Side-chain swaps in a minibinder against an OmpR/PhoB-type domain

A histidine on one of the target's helices sat in the middle of this site, with a glutamate one turn before it and an arginine and a lysine one turn after. The target was an OmpR/PhoB-type domain-containing protein from Candidatus Pelagibacterales, and the binder was a helical design of 94 residues. All structures and outcomes here were model predictions, and none was checked by experiment.

Target sequence: MVSLLARYKFKKSSFINLRGYTIDKNKRRIKKNNLILQLTEKEINFLILFSQNNQPLSRNFILKNVWNYSSKSDTHTVETHIHRLRKKFLEKFKDSNFIKNNDKGYYI

Starting binder: NEDEGLSPAEKKAKKLLKKLLKKQSAPEVKKFRKFLKKNKASFSMRDKILMGIDKLEVGANDAKGFKKISKGDMKILKKAQKEVEAAMAKAAAQ

The two are predicted to dock like this:
């Protein structure tokens, strides 16, 4: 018999629903309707992080949780990856407002 | 000419953004400016406008030495952001 903890961990690791999209963690894909976007490892980790938080995420919080602190020499990383991810969503899903920002950080 | 096809609001924001980014003493802003210059061929002017606005809007949260942007300046930048996004969406749709 699968324990409740094992079923919980399996459920967390398979699929995520985020703003009407379905994220497939194992295949690193996000889909809506019949459209599928393949993601990089950093992009999927961004989306997982947003799904786990209901408040704006600061640049340093994203850097810590996606690049593991040790990326101090790569100071352009968050802004560049957010911009590229926004372009992918615009081009694939025609969604220009998926990732938003204010003076406290990025949010969905 | 990199300004080719930019609206008056986009051109105004480009000039303001350059001024505001140069005024920041935070090391991460200086590194960001160097990165854009080193990778000039990889980014359109509209790409640079969007990334620069992001840097100024969210940079204050965690950046030592970051100087917050005035409401008036941010309003100008956010207006241009919407125009850039609309232009990019139109291009993507054909």
């Amino acid at each position: 018999m699968v324990s409740l903890l094992a079923r919980y961990k399996f459920k967390k690791s398979s699929f995520i629903n985020l703003r009407g999209y379905t994220i497939d963690k194992n295949k690193r894909r996000i889909k809506k309707n019949n459209l599928i976007l393949q993601l990089t490892e950093k992009e999927i980790n961004f989306l997982i992080l947003f799904s786990q938080n209901n408040q704006p995420l600061s640049r340093n919080f994203i850097l810590k949780n996606v690049w593991n602190y040790s990326s101090k020499s790569d100071t352009h990383t968050v802004e560049t990856h957010i911009h590229r991810l926004r372009k992918k969503f615009l081009e694939k899903f025609k969604d220009s407002n998926f990732i938003k920002n204010n003076d406290k950080g990025y949010y969905i | 000419n990199e300004d080719e096809g930019l609206s008056p609001a986009e051109k105004k924001a480009k000039k303001l953004l350059k001024k505001l980014l140069k005024k920041q003493s935070a090391p991460e802003v200086k590194k960001f400016r160097k990165f854009l210059k080193k990778n000039k061929a990889s980014f359109s002017m509209r790409d640079k406008i969007l990334m620069g606005i992001d840097k100024l809007e969210v940079g204050a949260n965690d950046a030592k030495g970051f100087k917050k942007i005035s409401k008036g300046d941010m309003k100008i930048l956010k207006k241009a952001q919407k125009e850039v996004e609309a232009a990019m969406a139109k291009a993507a749709a054909q």

That histidine was target H83, and binder D47, L50 and M51 lay against it from helix 3. Each variant was compared with the parent, meaning the best design up to that point. All swaps were in the binder, and the residues they touched belonged to the target.

The first variant was K31→E + M88→R. K31, in helix 2, had no lasting target contact, while M88, in helix 4, rested against target K87. The pair came out behind in the prediction, and the model could not place it reliably. An arginine beside that lysine may have been repelled, though either swap could have been responsible.

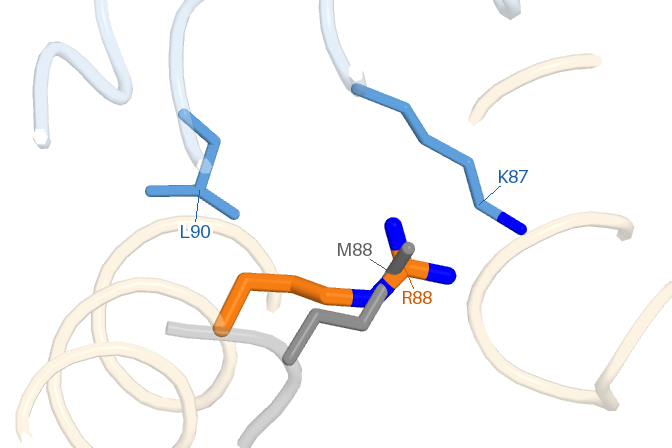
M88→R near target K87 and L90, with the old side chain in gray, the new one in orange and target residues in blue. The close-ups each come from a single predicted structure, whose polar contacts are dashed; the text goes by what most predictions agree on, which may be fewer bonds.

In E57→P + D62→E, the helix 3 glutamate had hydrogen-bonded to target N101 and leaned on N102, while the loop aspartate only grazed S58, R59 and N60. This variant was inferior by the score, with no dependable binding mode. Proline cannot make that side-chain bond and tends to distort helices, making it a plausible but unproven culprit.

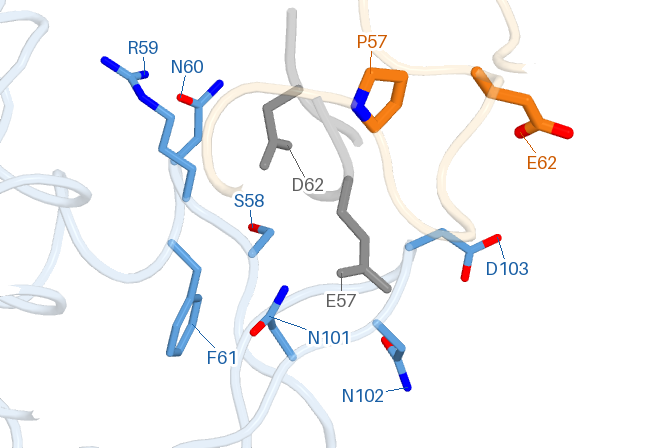
E57→P + D62→E laid onto the parent's pose, near target R59, N60, N101 and N102.

K55→D + D62→T changed the same loop position along with a helix 3 lysine, which formed a salt bridge with target E79 while lying close to the positive R59. It came out behind, and its placement was uncertain. Aspartate would face E79 with a like charge, although the two swaps could not be separated.

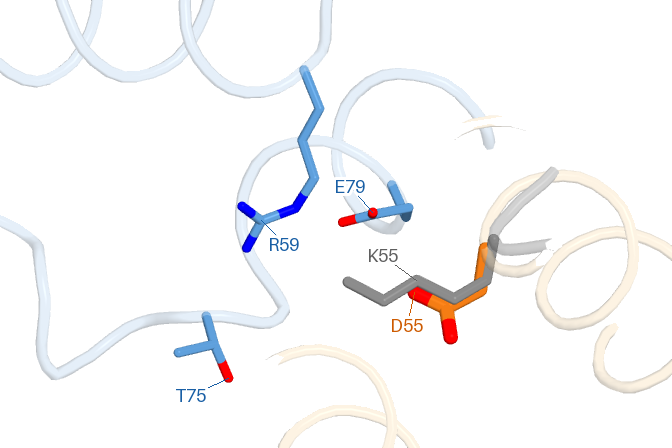
K55→D laid onto the parent's pose, near target R59, T75 and E79.

E57→D shortened the side chain that touched target N101 and N102 by one carbon. By the score it was inferior, and no trustworthy pose emerged. With the charge unchanged, lost reach or aspartate's weaker helix preference seemed the likely cause.

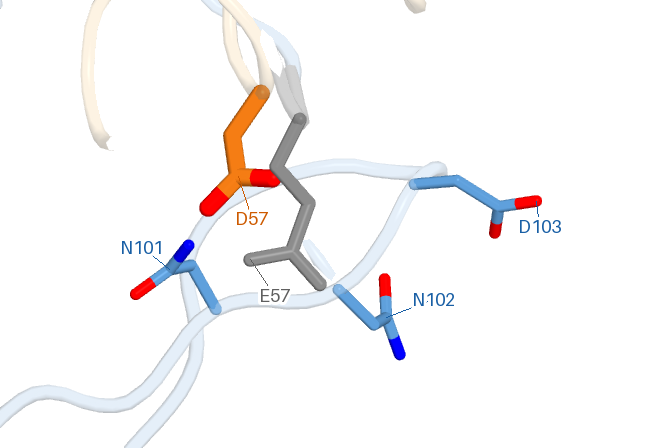
E57→D laid onto the parent's pose, near target N101, N102 and D103.

K55→R kept the positive charge that paired with target E79. It came out far ahead in the prediction and became the parent. The arginine preserved the salt bridge and also packed against target R59, while binder F43 gained contact with T80. Its flat guanidinium group can donate several hydrogen bonds and lie against another arginine despite the shared charge, which probably suited this spot.

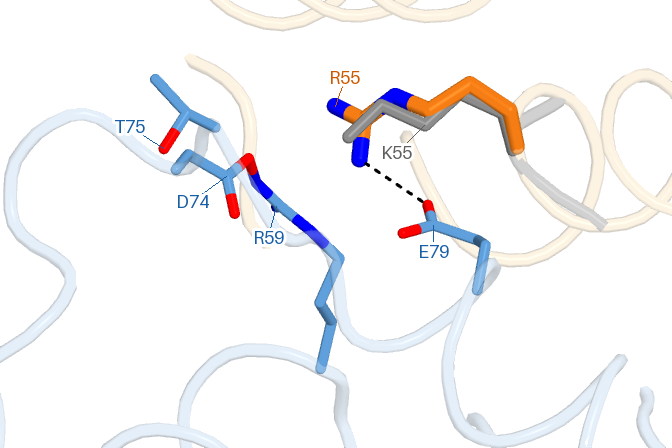
K55→R with target R59, D74, T75 and E79.

F43→L + D47→G altered that loop phenylalanine on target T80, plus the aspartate that hydrogen-bonded to H83 and formed a salt bridge with K87. The result was far inferior by the score and could not be docked with confidence. Glycine gives up both polar interactions and can loosen a helix, but the loss of the aromatic ring may also have mattered.

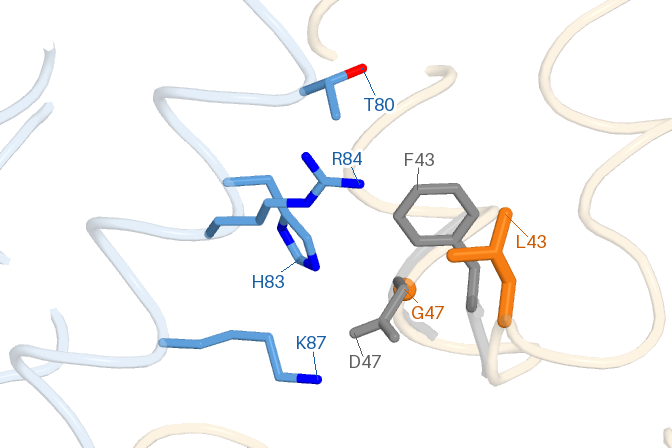
F43→L + D47→G laid onto the parent's pose, near target T80, H83, R84 and K87.

K78→E reversed the charge of a helix 4 residue that only brushed target N101. The prediction put it far behind, without a settled pose. So faint a contact did not explain a loss that large.

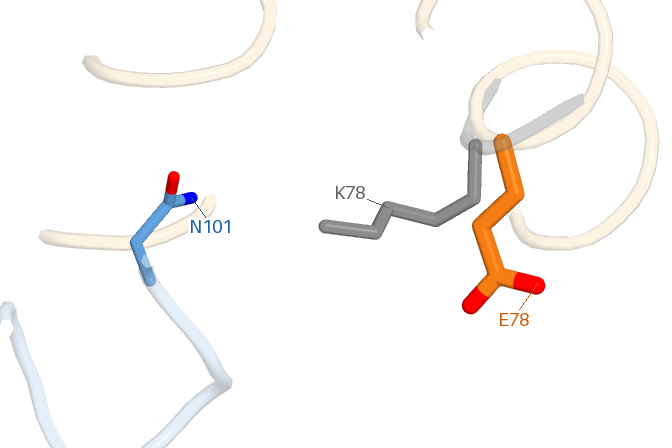
K78→E laid onto the parent's pose, near target N101.

In E28→R + A92→Q, the helix 2 glutamate had been just within reach of target R59, and the helix 4 alanine touched L90 and bonded to K94 through its backbone. This pair came out far behind. R28 hydrogen-bonded to target N60 and packed on T75, and Q92 added contact with E91, but binder F43 left T80. The new positive charge beside R59 may have outweighed the added contacts.

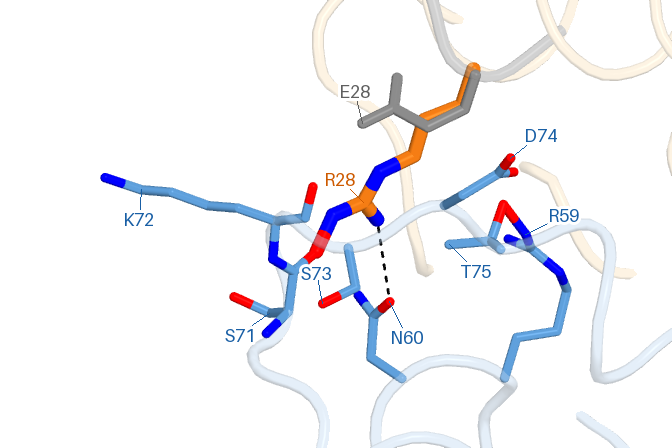
E28→R with nearby target residues, including R59, N60, D74 and T75.

R55→L put a hydrocarbon in place of the arginine lying against target R59 and E79. It was inferior by the score. Leucine still touched E79, but the salt bridge and the packing on R59 were gone, suggesting that nonpolar bulk alone was not enough beside a carboxylate.

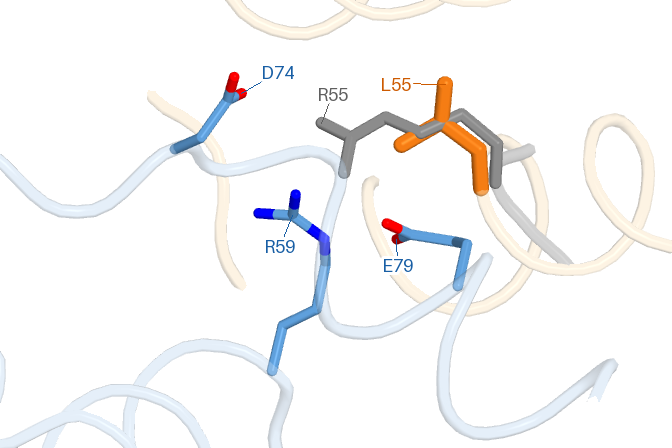
R55→L with target R59, D74 and E79.

E85→W changed a helix 4 residue that had no consistent target contact. The variant was far superior by the score and took over as parent. The tryptophan lay across target H83, R86, L90 and S96, while binder A92 lost its contact with L90. The broad indole probably helped by covering an unused patch, since a histidine ring, a leucine and the stem of an arginine all offer surface to pack against.

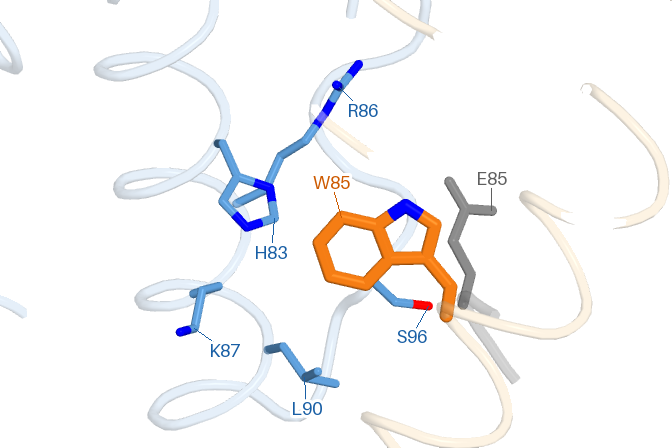
E85→W with target H83, R86, K87, L90 and S96.

E57→H + Q81→K involved the glutamate on target N101 and N102 and a helix 4 glutamine that scarcely reached N101. Together they came out ahead, and both were carried forward. H57 kept the bond to N101 and the packing on N102, and K81 also bonded to N101 despite the nearby positive R86. Binder D54 switched its hydrogen bond from N101 to Y106, binder E28 and R55 gained bonds to T75, and binder N61 lost its bond to the D103 backbone. The rearranged polar network may have fitted better, but neither swap could be credited alone.

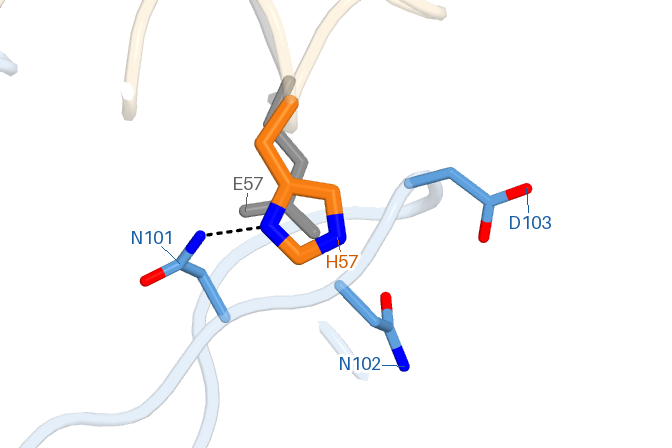
E57→H with target N101, N102 and D103.

D62→T was then tested by itself, in a parent where the aspartate formed a salt bridge with target R59. It came out behind in the prediction. Threonine only skimmed N60, and contacts were lost elsewhere, including binder D54 with Y106. A short neutral side chain presumably could not replace the charge pairing.

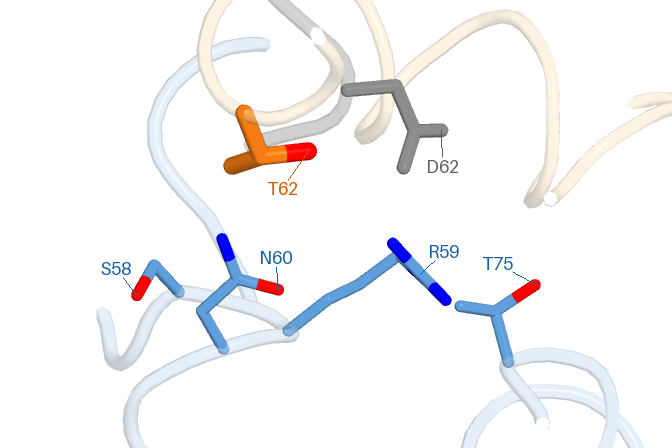
D62→T with target S58, R59, N60 and T75.

F32→D replaced a helix 2 ring that rested on target E79. The score rated it inferior. The aspartate made only marginal contact with H76, and several hydrogen bonds shifted or disappeared. Removing the ring's cover while bringing another acid near E79 likely accounted for the drop.

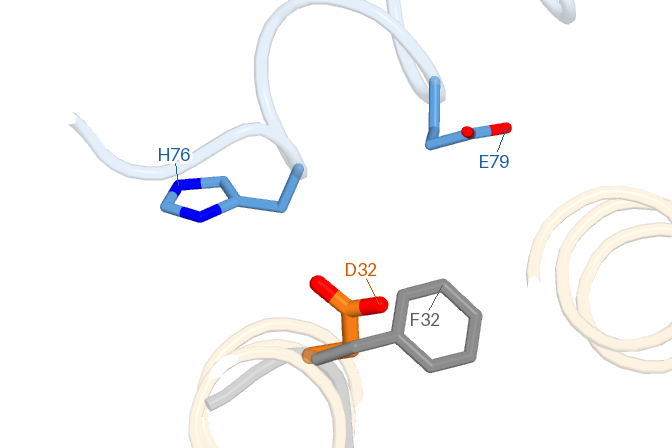
F32→D with target H76 and E79.

R55→H revisited the arginine, which now bonded to target T75 as well as engaging R59 and E79. The prediction was about level, so the parent stayed. Histidine hydrogen-bonded to E79 and packed against it, while binder E28 picked up a salt bridge with R59. Taken with the lysine and leucine results, this suggested a preference for a flat side chain that could hydrogen-bond to E79, with or without a salt bridge.

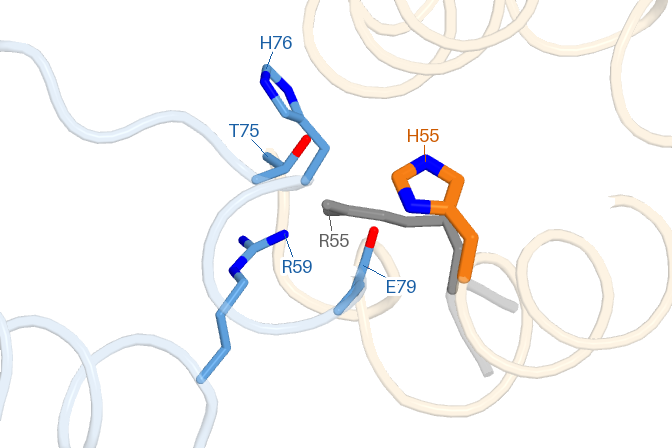
R55→H with target R59, T75, H76 and E79.

A89→L enlarged a helix 4 residue that sat against target L90. The score was essentially unchanged, and the alanine was kept. Leucine also reached K94, and binder M88 gained contact with L90, but this extra packing at the rim apparently added little.

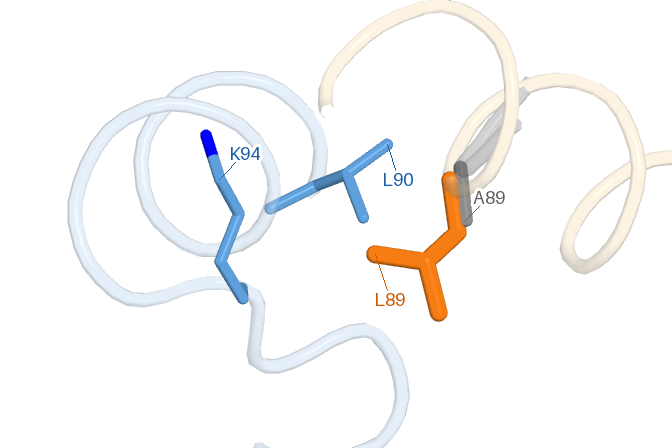
A89→L with target L90 and K94.

L50→A trimmed one of the helix 3 side chains on target H83. It came out roughly even with the parent and was not adopted. Alanine hardly reached the histidine, but binder D47, M51 and W85 may have covered the ring well enough without the leucine.

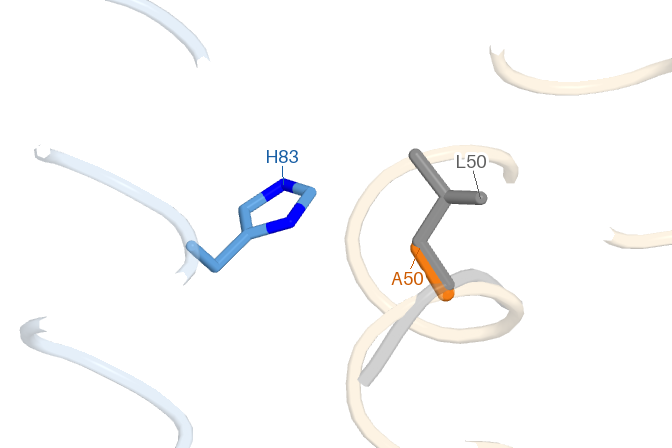
L50→A with target H83.

V58→A + A60→D changed the loop after helix 3. The valine had nestled among target R59, N101, G105 and Y106, with a backbone bond to R59, while the alanine only grazed D103. The variant fell far behind in the prediction. A58 made just glancing contacts, binder D60 bonded to target N60, and binder R55 lost its bond to T75. Emptying the valine's niche was a likely cause, though the added acid could have contributed.

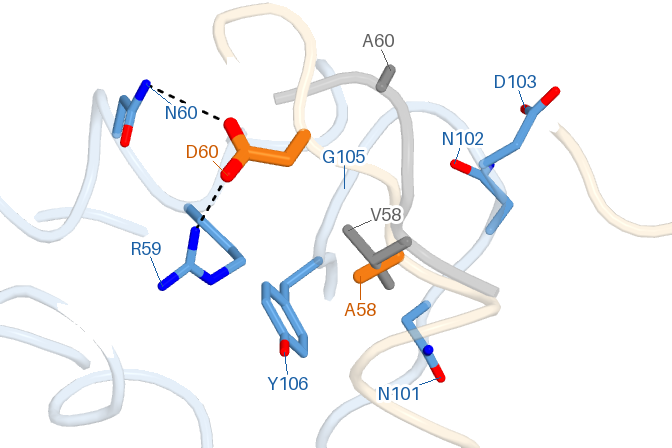
V58→A + A60→D with nearby target residues, including R59, N60, N101, G105 and Y106.

K31→H replaced a lysine that by now formed a salt bridge with target D74. The score hardly moved, and the parent was retained. Histidine found no stable partner, so that bridge at the edge of the site seemed to be worth little.

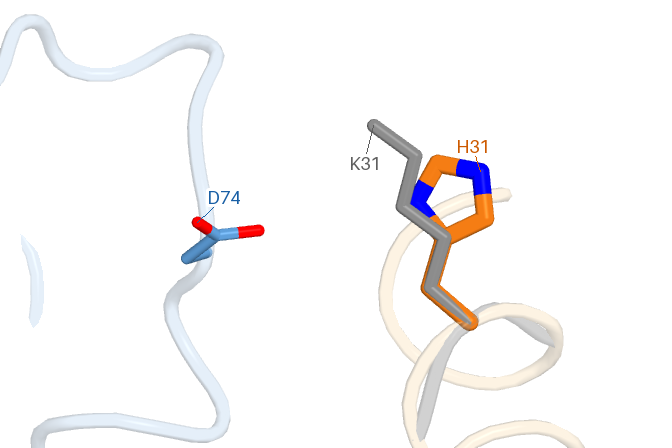
K31→H with target D74.

D54→S changed the helix 3 aspartate that paired with target R86, hydrogen-bonded to Y106 and made a backbone bond to R59. It was inferior by the score. Serine barely reached R86, N101 and Y106, and new contacts from helix 2 did not compensate. The position probably needed the carboxylate's charge and reach.

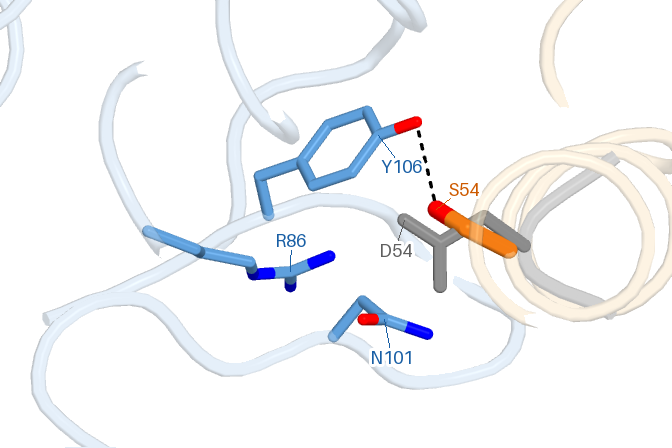
D54→S with target R86, N101 and Y106.

The best design overall was K55→R + E57→H + Q81→K + E85→W. It came out far ahead of the start in the prediction, with a confidently modelled interface.

Final binder: NEDEGLSPAEKKAKKLLKKLLKKQSAPEVKKFRKFLKKNKASFSMRDKILMGIDRLHVGANDAKGFKKISKGDMKILKKAKKEVWAAMAKAAAQ

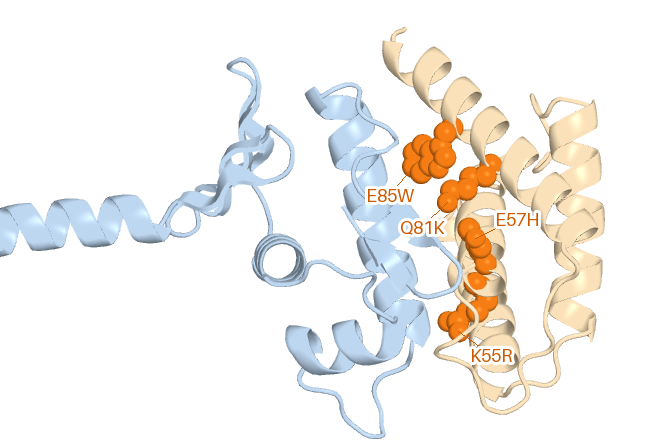
The whole final complex, with the target in pale blue, the binder in pale orange and the side chains that differ from the start as orange spheres.

The predictions favored two binder features most clearly: tryptophan at 85, covering the target patch around H83, R86 and L90, and a flat hydrogen-bond donor at 55, either arginine or histidine, facing target E79. They also favored acids at binder 54 and 62, opposite target R86 and R59, and phenylalanine at 32 against E79. Support for the other main contacts came only from paired swaps: binder V58 in the niche by Y106, D47 at H83 and K87, F43 on T80, and H57 with K81 at N101. Binder positions 31, 50 and 89 tolerated the changes tried.

The swaps to avoid, by these predictions, were leucine at 55, aspartate at 32 or 57, short neutral residues at 54 or 62, and glutamate at 78, although that last effect went unexplained. Proline at 57, glycine at 47, aspartate at 55, alanine at 58 and arginine at 28 or 88 were also suspect, each having appeared only in a pair that came out behind.